# Swapping side chains in a minibinder against an ArsR family regulator

The target was a DNA-binding transcriptional regulator of the ArsR family.

Target sequence: MAAGAGSFESFEGGFDDPSADADDPSAEVLAEAAAAFGLLASSARLHLVWALAQGESDVSGLAERVGGALPAISQHLAKLKLAGLVRSRREGRRVVYLVDDPDVVTIVRLMVGQLADRRAEGAGAQTGARAGRLRGLGA

Starting binder sequence: SNEMEKLLIKIILRAAKRKNPILMAMIFAYLANLSKSGDPETKKMAEELMELLAKEIKKAENQ

Folding the sequences together gives this model.
Amino acid sequence: MAAGAGSFESFEGGFDDPSADADDPSAEVLAEAAAAFGLLASSARLHLVWALAQGESDVSGLAERVGGALPAISQHLAKLKLAGLVRSRREGRRVVYLVDDPDVVTIVRLMVGQLADRRAEGAGAQTGARAGRLRGLGA
Amino acid sequence: SNEMEKLLIKIILRAAKRKNPILMAMIFAYLANLSKSGDPETKKMAEELMELLAKEIKKAENQ
């Protein structure tokens, strides 16, 4: 069943699509689109995906690395897992989370890099010679 | 750059084929921000890649 997968694409409906009559999207379609973007609009969730793109981890390891309360981190991970962005497996008593889609890893790294570069440029700097400085971190 | 453009084209084609809506939203968000670049070549690339993404999504819907 691919019923939920295509709702995000109503923007394309303006070409040769049967919905070419250009009616406004339903409230339901708009809510689904908003939910998809809402998943991505959380710095906490992006930080978790970034961390998992660097290596798999359990909840305790993620809390240590990114900060935050364990229940909040677990809730974010559950949302990411339900959306299919991360996966999990059991290793004894622990649940280990991972990102195993290399395209997701690539896009997350590009997004973070783009934002880091924009902030460095906004700081009025020609200091791009030291890419490693972006690691200094207040997480 | 040309290497980043080639990489993004491959990712777009795979994302559309797999019908992965979250990855496609991530690609769109990245490209939309990239299109705000003050560099005209980067802006043009981002706009062309957004058009490719839309085309490939529509193509995948017909399969």
């Amino acid at each position: 069943m691919a019923a939920g997968a295509g709702s995000f694409e109503s923007f394309e409906g303006g070409f040769d699509d049967p919905s070419a009559d250009a009616d406004d999207p339903s409230a339901e379609v708009l809510a689904e689109a908003a939910a998809a973007f809402g998943l991505l609009a959380s710095s906490a969730r992006l930080h978790l995906v970034w961390a998992l793109a660097q290596g798999e981890s359990d909840v305790s390891g993620l809390a240590e690395r990114v900060g935050g309360a364990l229940p909040a981190i677990s809730q974010h991970l559950a949302k990411l897992k339900l959306a299919g962005l991360v996966r999990s497996r059991r290793e004894g008593r622990r649940v280990v989370y991972l990102v195993d889609d290399p395209d997701v890893v690539t896009i997350v790294r590009l997004m973070v890099g783009q934002l880091a570069d924009r902030r460095a440029e906004g700081a009025g700097a020609q200091t791009g010679a030291r890419a490693g400085r972006l690691r200094g971190l207040g997480a | 750059s040309n290497e980043m453009e080639k990489l993004l084209i491959k990712i777009i084609l795979r994302a559309a084929k797999r019908k992965n809506p979250i990855l496609m939203a991530m690609i769109f968000a990245y490209l939309a921000n990239l299109s705000k670049s003050g560099d005209p070549e980067t802006k043009k690339m981002a706009e062309e890649l957004m058009e490719l993404l839309a085309k490939e999504i529509k193509k995948a819907e017909n399969q």

Every structure and binding outcome here came from computation, not from experiment.

## L8→A

The first mutant shortened L8, a leucine in the binder's first helix that only grazed target I107 and L110. The swap was predicted to diminish binding sharply relative to the parent, meaning the best design so far, here the starting sequence. No reliable binding pose emerged. Such faint contacts hardly explained the loss, so the leucine may have supported the binder's own fold.

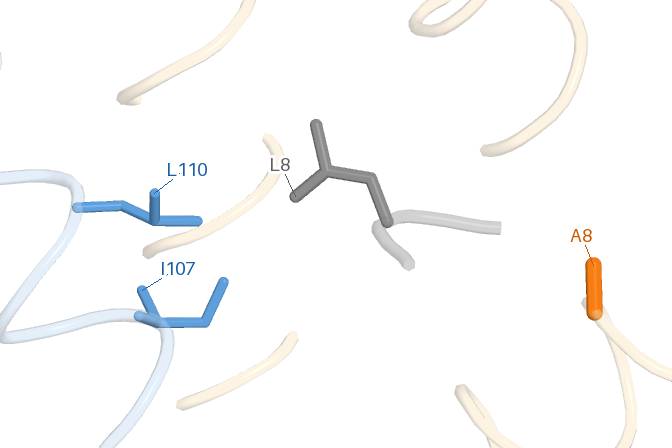
L8→A laid onto the parent's pose, with the old side chain gray, the new one orange, and target I107 and L110 blue. Only one of the repeated predictions is pictured each time, with dashes for its possible hydrogen bonds; the text goes by what most predictions agree on, which may be fewer bonds.

## L7→Y + A25→D

Binder L7 brushed target T106, while A25, in the second helix, rested against target F37. Together, these swaps were predicted to be strongly deleterious. The binder could not be placed with confidence. Burying aspartate's charge against an aromatic ring was a plausible cause, though the bulky tyrosine may have contributed.

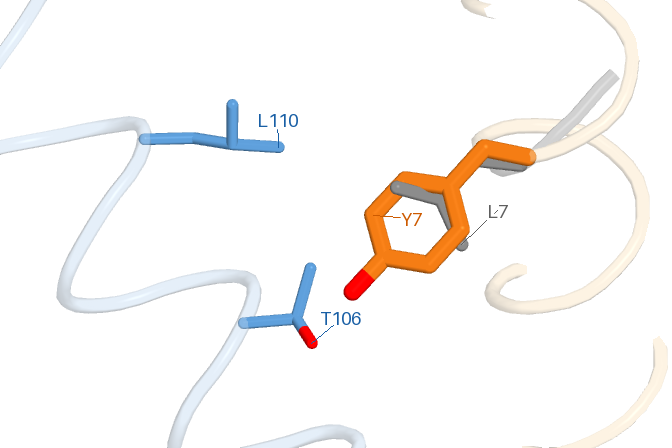
L7→Y overlaid on the parent's pose, beside target T106 and L110.

## R14→N + L23→F

Binder R14 formed a salt bridge with target D103, and binder L23 nestled among target D103, V104 and I107. The pair was predicted to diminish binding greatly, and left no trustworthy pose. Asparagine lacked the charge for that bridge, and phenylalanine may have crowded the leucine's site.

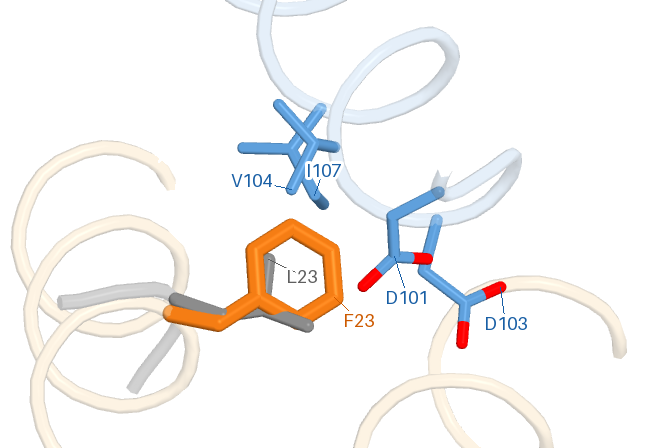
L23→F overlaid on the parent's pose, among target D101, D103, V104 and I107.

## P21→V

Near the start of the binder's second helix, P21 made no lasting contact with the target. Valine there was predicted to boost binding. It leaned against target E32, probably extending the contact surface at the interface's edge. This mutant became the parent.

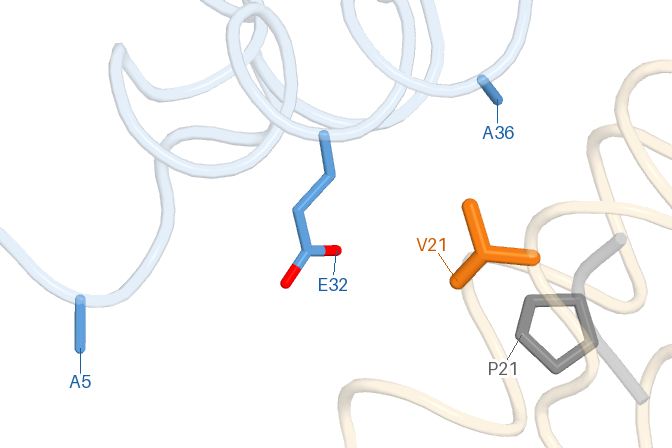
P21→V with target A5, E32 and A36.

## L8→R

Binder L8, still just within reach of target I107 and L110, now became arginine. This was predicted to be highly deleterious, and no dependable pose was found. With alanine also faring poorly, the position seemed to need a substantial nonpolar side chain.

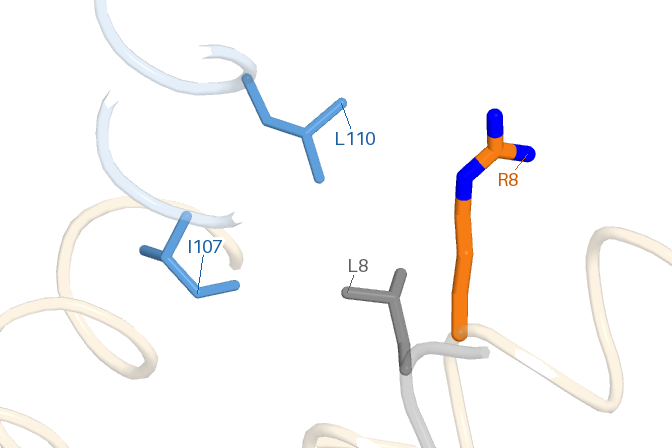
L8→R overlaid on the parent's pose, near target I107 and L110.

## Y30→L + K36→Q

Binder Y30 lay against target L110, M111 and Q114, whereas binder K36 had no steady partner on the target. The double swap was predicted to be beneficial, and both changes were carried forward. L30 kept the contacts with L110 and M111, and binder L7 settled onto target T106. Leucine may have fitted this nonpolar patch more neatly, but Q36, though not in steady contact, could also have mattered.

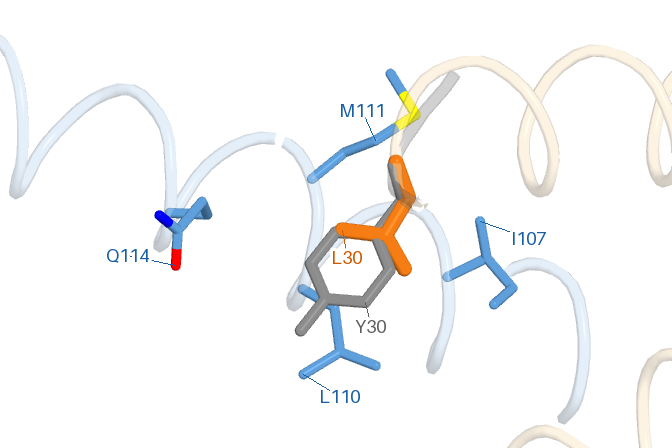
Y30→L with target I107, L110, M111 and Q114.

## L23→Y

Here tyrosine replaced the binder leucine seated against target D103, V104 and I107. The change was predicted to diminish binding severely. Y23 touched target L85, D101 and V104 and hydrogen-bonded to D101, but gave up I107, while binder M26 lost target V108. Apparently a new hydrogen bond could not repay disturbed nonpolar packing.

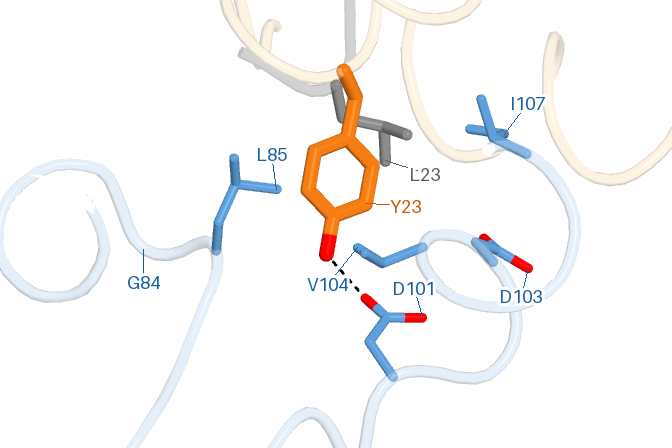
L23→Y among target L85, D101, D103, V104 and I107.

## I22→V + L23→H

Binder I22 contacted target A36, L39 and L85, and its neighbour L23 met target D103, V104 and I107. Changing both was predicted to be very deleterious. The pose shifted, V22 retained only L85, H23 only V104, and binder M26 slipped off target V108. A shorter side chain beside a more polar one probably filled this surface poorly.

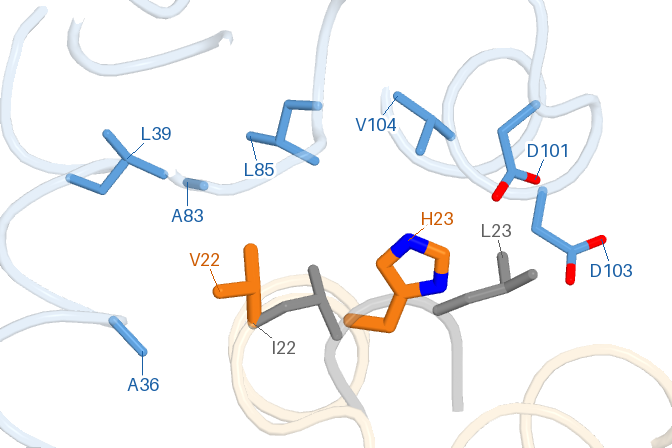
I22→V + L23→H with target A36, L39, L85, D103 and V104.

## L7→I + N33→D

In the parent, L7 rested on target T106, and N33 both touched and hydrogen-bonded to target R118. These swaps were predicted to be roughly neutral, so the parent stayed. D33 made a salt bridge with R118, while I7 only skimmed T106. The effects may have cancelled, or each may have been small.

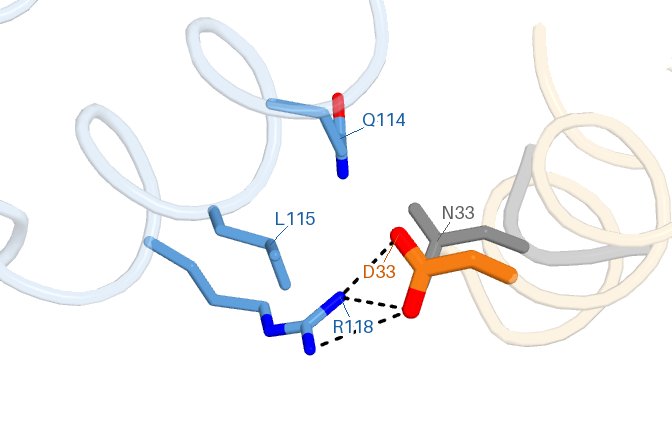
N33→D beside target Q114, L115 and R118.

## F28→L + E61→I

Binder F28 leaned on target F37, while E61, in the binder's third helix, had no consistent target contact. This mutant was predicted to diminish binding steeply. Yet L28 still met F37, and I61 reached target V29, so the contacts did not explain the result.

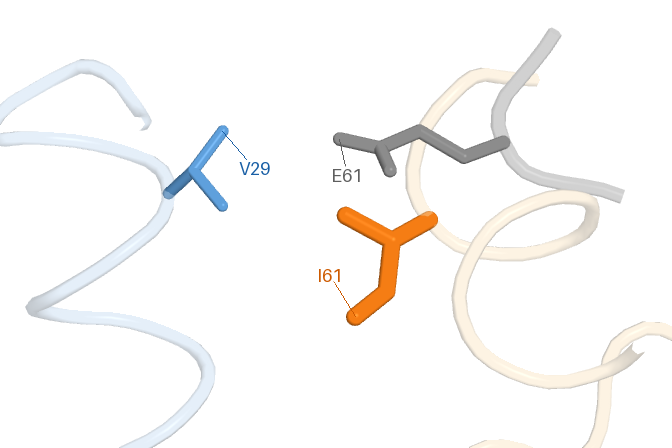
E61→I near target V29, with the parent overlaid on the mutant's pose.

## L23→H + A25→D

Two earlier swaps now met, at binder L23, which touched target D103, V104 and I107, and binder A25, which faced target F37. The combination was predicted to be strongly deleterious, with no convincing pose. Both put polar groups into largely nonpolar sites, where shedding water was probably costly.

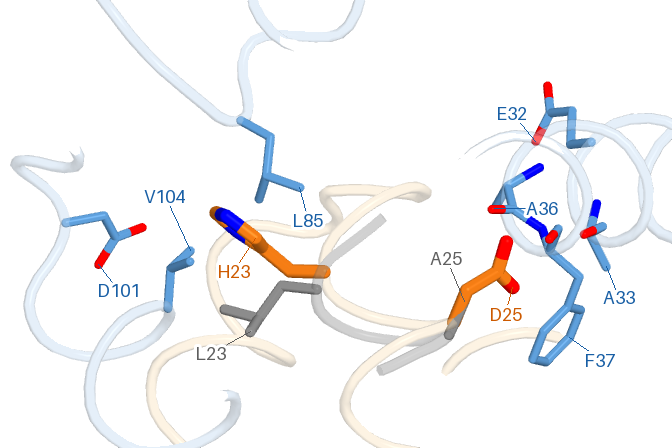
L23→H + A25→D overlaid on the parent's pose, near target A36, F37, L85 and V104.

## L8→F + L30→A

One binder leucine grew and another shrank: L8 had grazed target I107 and L110, and L30 had covered target L110 and M111. The trade was predicted to diminish binding. F8 engaged I107 and L110 more fully, but A30 kept only M111. Lost packing at position 30 may have outweighed any gain from the ring.

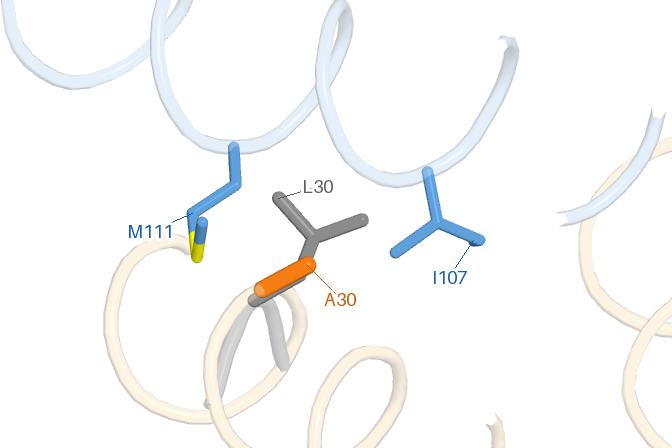
L30→A near target I107 and M111, with the parent overlaid on the mutant's pose.

## I22→K

Lysine took the place of binder I22, which sat against target A36, L39 and L85. It was predicted to be severely deleterious. K22 formed a salt bridge with target E32 and touched target A36 and A83, but abandoned both leucines. Binder A29 gained target F37, while binder M26 lost target V108. The charge pair seemed a poor substitute for hydrophobic contact.

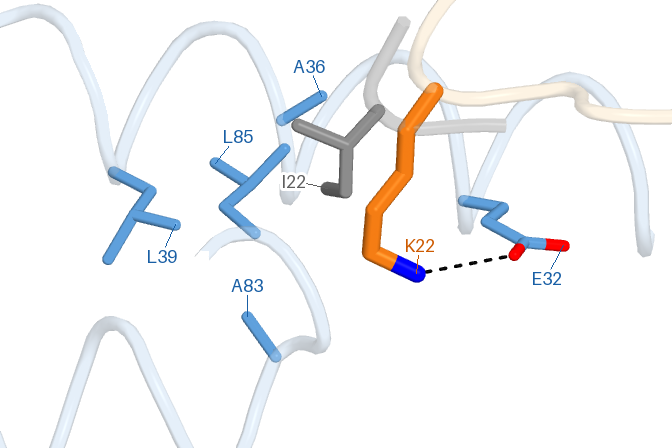
I22→K with target E32, A36, L39, A83 and L85.

## L23→F + A29→L

Both swaps added bulk, at binder L23, against target D103, V104 and I107, and binder A29, which scarcely reached target F37. They were predicted to diminish binding greatly. Contacts nevertheless grew: F23 added target L85, L29 met target F37 and L40, and binder I22 gained target A83. Those gains did not account for the loss, although crowding might have.

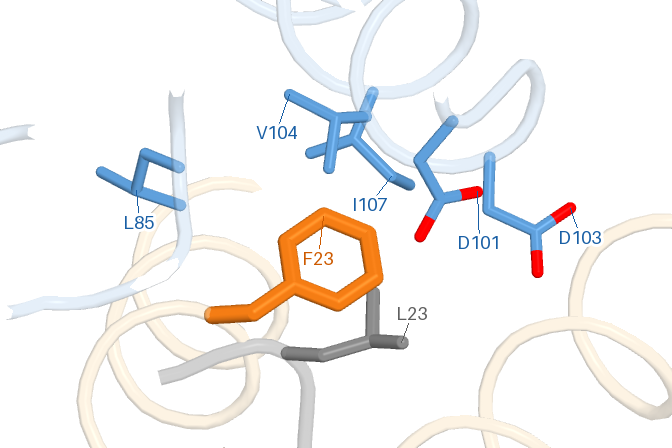
L23→F among target L85, D101, D103, V104 and I107.

## L23→K + M26→Y

Binder L23 again began against target D103, V104 and I107, while binder M26 reached target L40, I107, V108 and M111. Replacing them was predicted to be highly deleterious. K23 made salt bridges with target D101 and D103, and Y26 hydrogen-bonded to the backbone of target A36. However, the binder moved, and its I22 lost target L39. The new polar groups may have been accommodated at the expense of the overall fit.

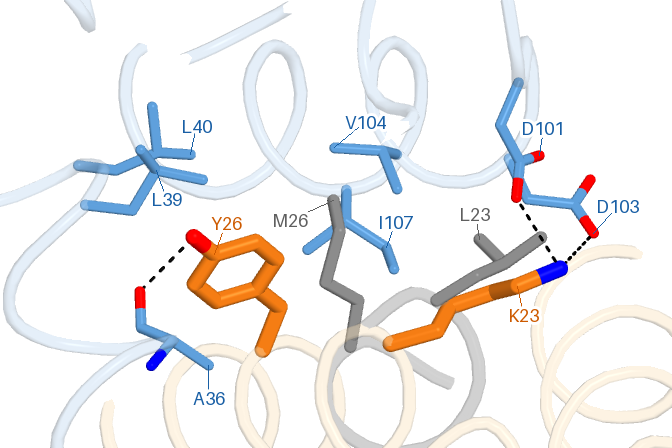
L23→K + M26→Y with target A36, L40, D101, D103, V104 and I107.

## V21→P + A46→G

Binder V21, which touched target E32, reverted to proline, and A46, without steady target contact in the third helix, became glycine. This was predicted to diminish binding. Neither new residue held a target contact. The loss of E32 mirrored the earlier gain from valine, and glycine may also have loosened its helix.

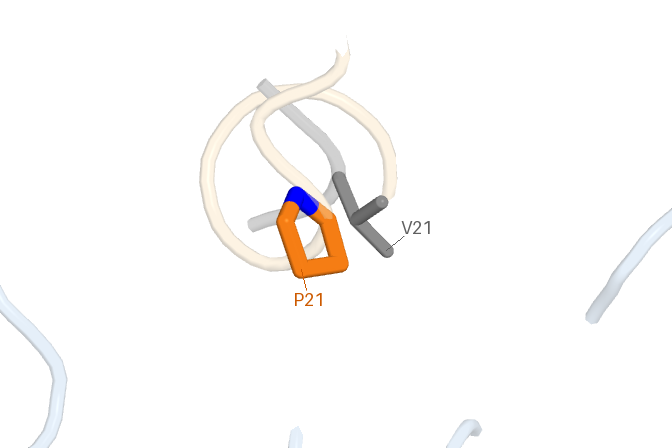
V21→P with the parent overlaid on the mutant's pose and no target residue close enough to draw.

## R18→K + N33→I

In this parent, R18 only brushed target D101, and N33 hydrogen-bonded to target R118. The two swaps were predicted to boost binding, and both were kept. K18 remained marginal, while I33 exchanged the hydrogen bond for packing against target M111 and L115. A longer hydrophobic face was the likelier explanation, although neither swap was tested alone.

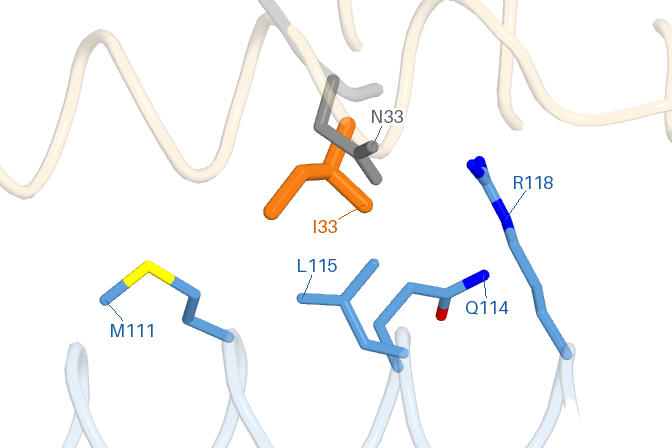
N33→I with target M111, Q114, L115 and R118.

## F28→M + L34→A

Binder F28 lay against target F37, and binder L34 against target Q114. This mutant was predicted to be deleterious. M28 made no stable target contact, though A34 still touched Q114. In the binder's first helix, M4 gained target L110 and L7 lost target T106. Removing the aromatic ring may have hurt, as may trimming the leucine.

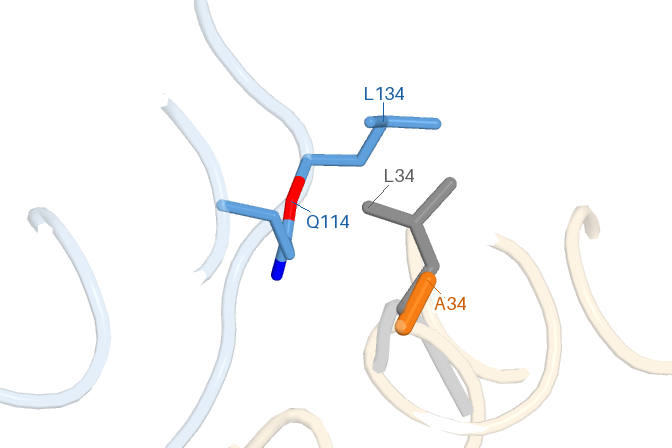
L34→A near target Q114 and L134, with the parent overlaid on the mutant's pose.

## P21→V + Y30→L + K36→Q + R18→K + N33→I

The best design overall carried these swaps, which together were predicted to boost binding greatly over the start. Its interface was modelled with confidence.

Final binder sequence: SNEMEKLLIKIILRAAKKKNVILMAMIFALLAILSQSGDPETKKMAEELMELLAKEIKKAENQ

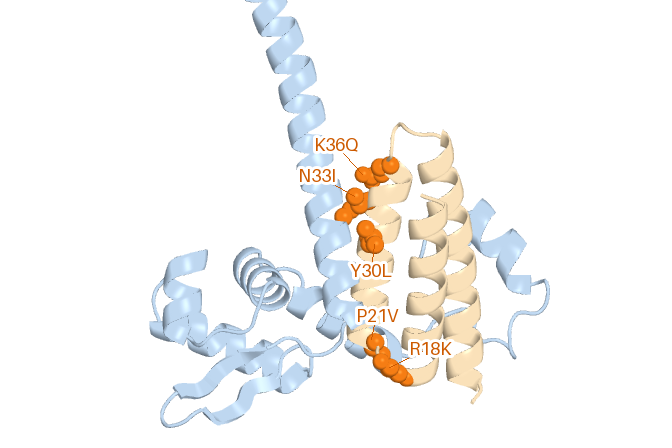
The final complex, with the target pale blue, the binder pale orange and the swapped side chains as orange spheres.

What did this target want? The predictions favored a long hydrophobic face on the binder's second helix. At its centre, binder I22 met target A36, L39, A83 and L85, while binder L23, M26 and I27 covered the patch around target V104 and I107. A small A25 and an aromatic F28 faced target F37. Aliphatic side chains extended both ends, with binder V21 on target E32, and binder L30, I33 and L34 along target L110, M111, Q114 and L115. The first helix added L7 and I11 around target T106, plus a positive R14 paired with target D103.

The predictions disfavored alanine or arginine at binder position 8 and every mutant that replaced L23, A25 or F28, though most of those carried a second swap. They also argued against charges or bulky rings at the centre of the interface, where new salt bridges and hydrogen bonds did not appear to make up for a disturbed nonpolar fit.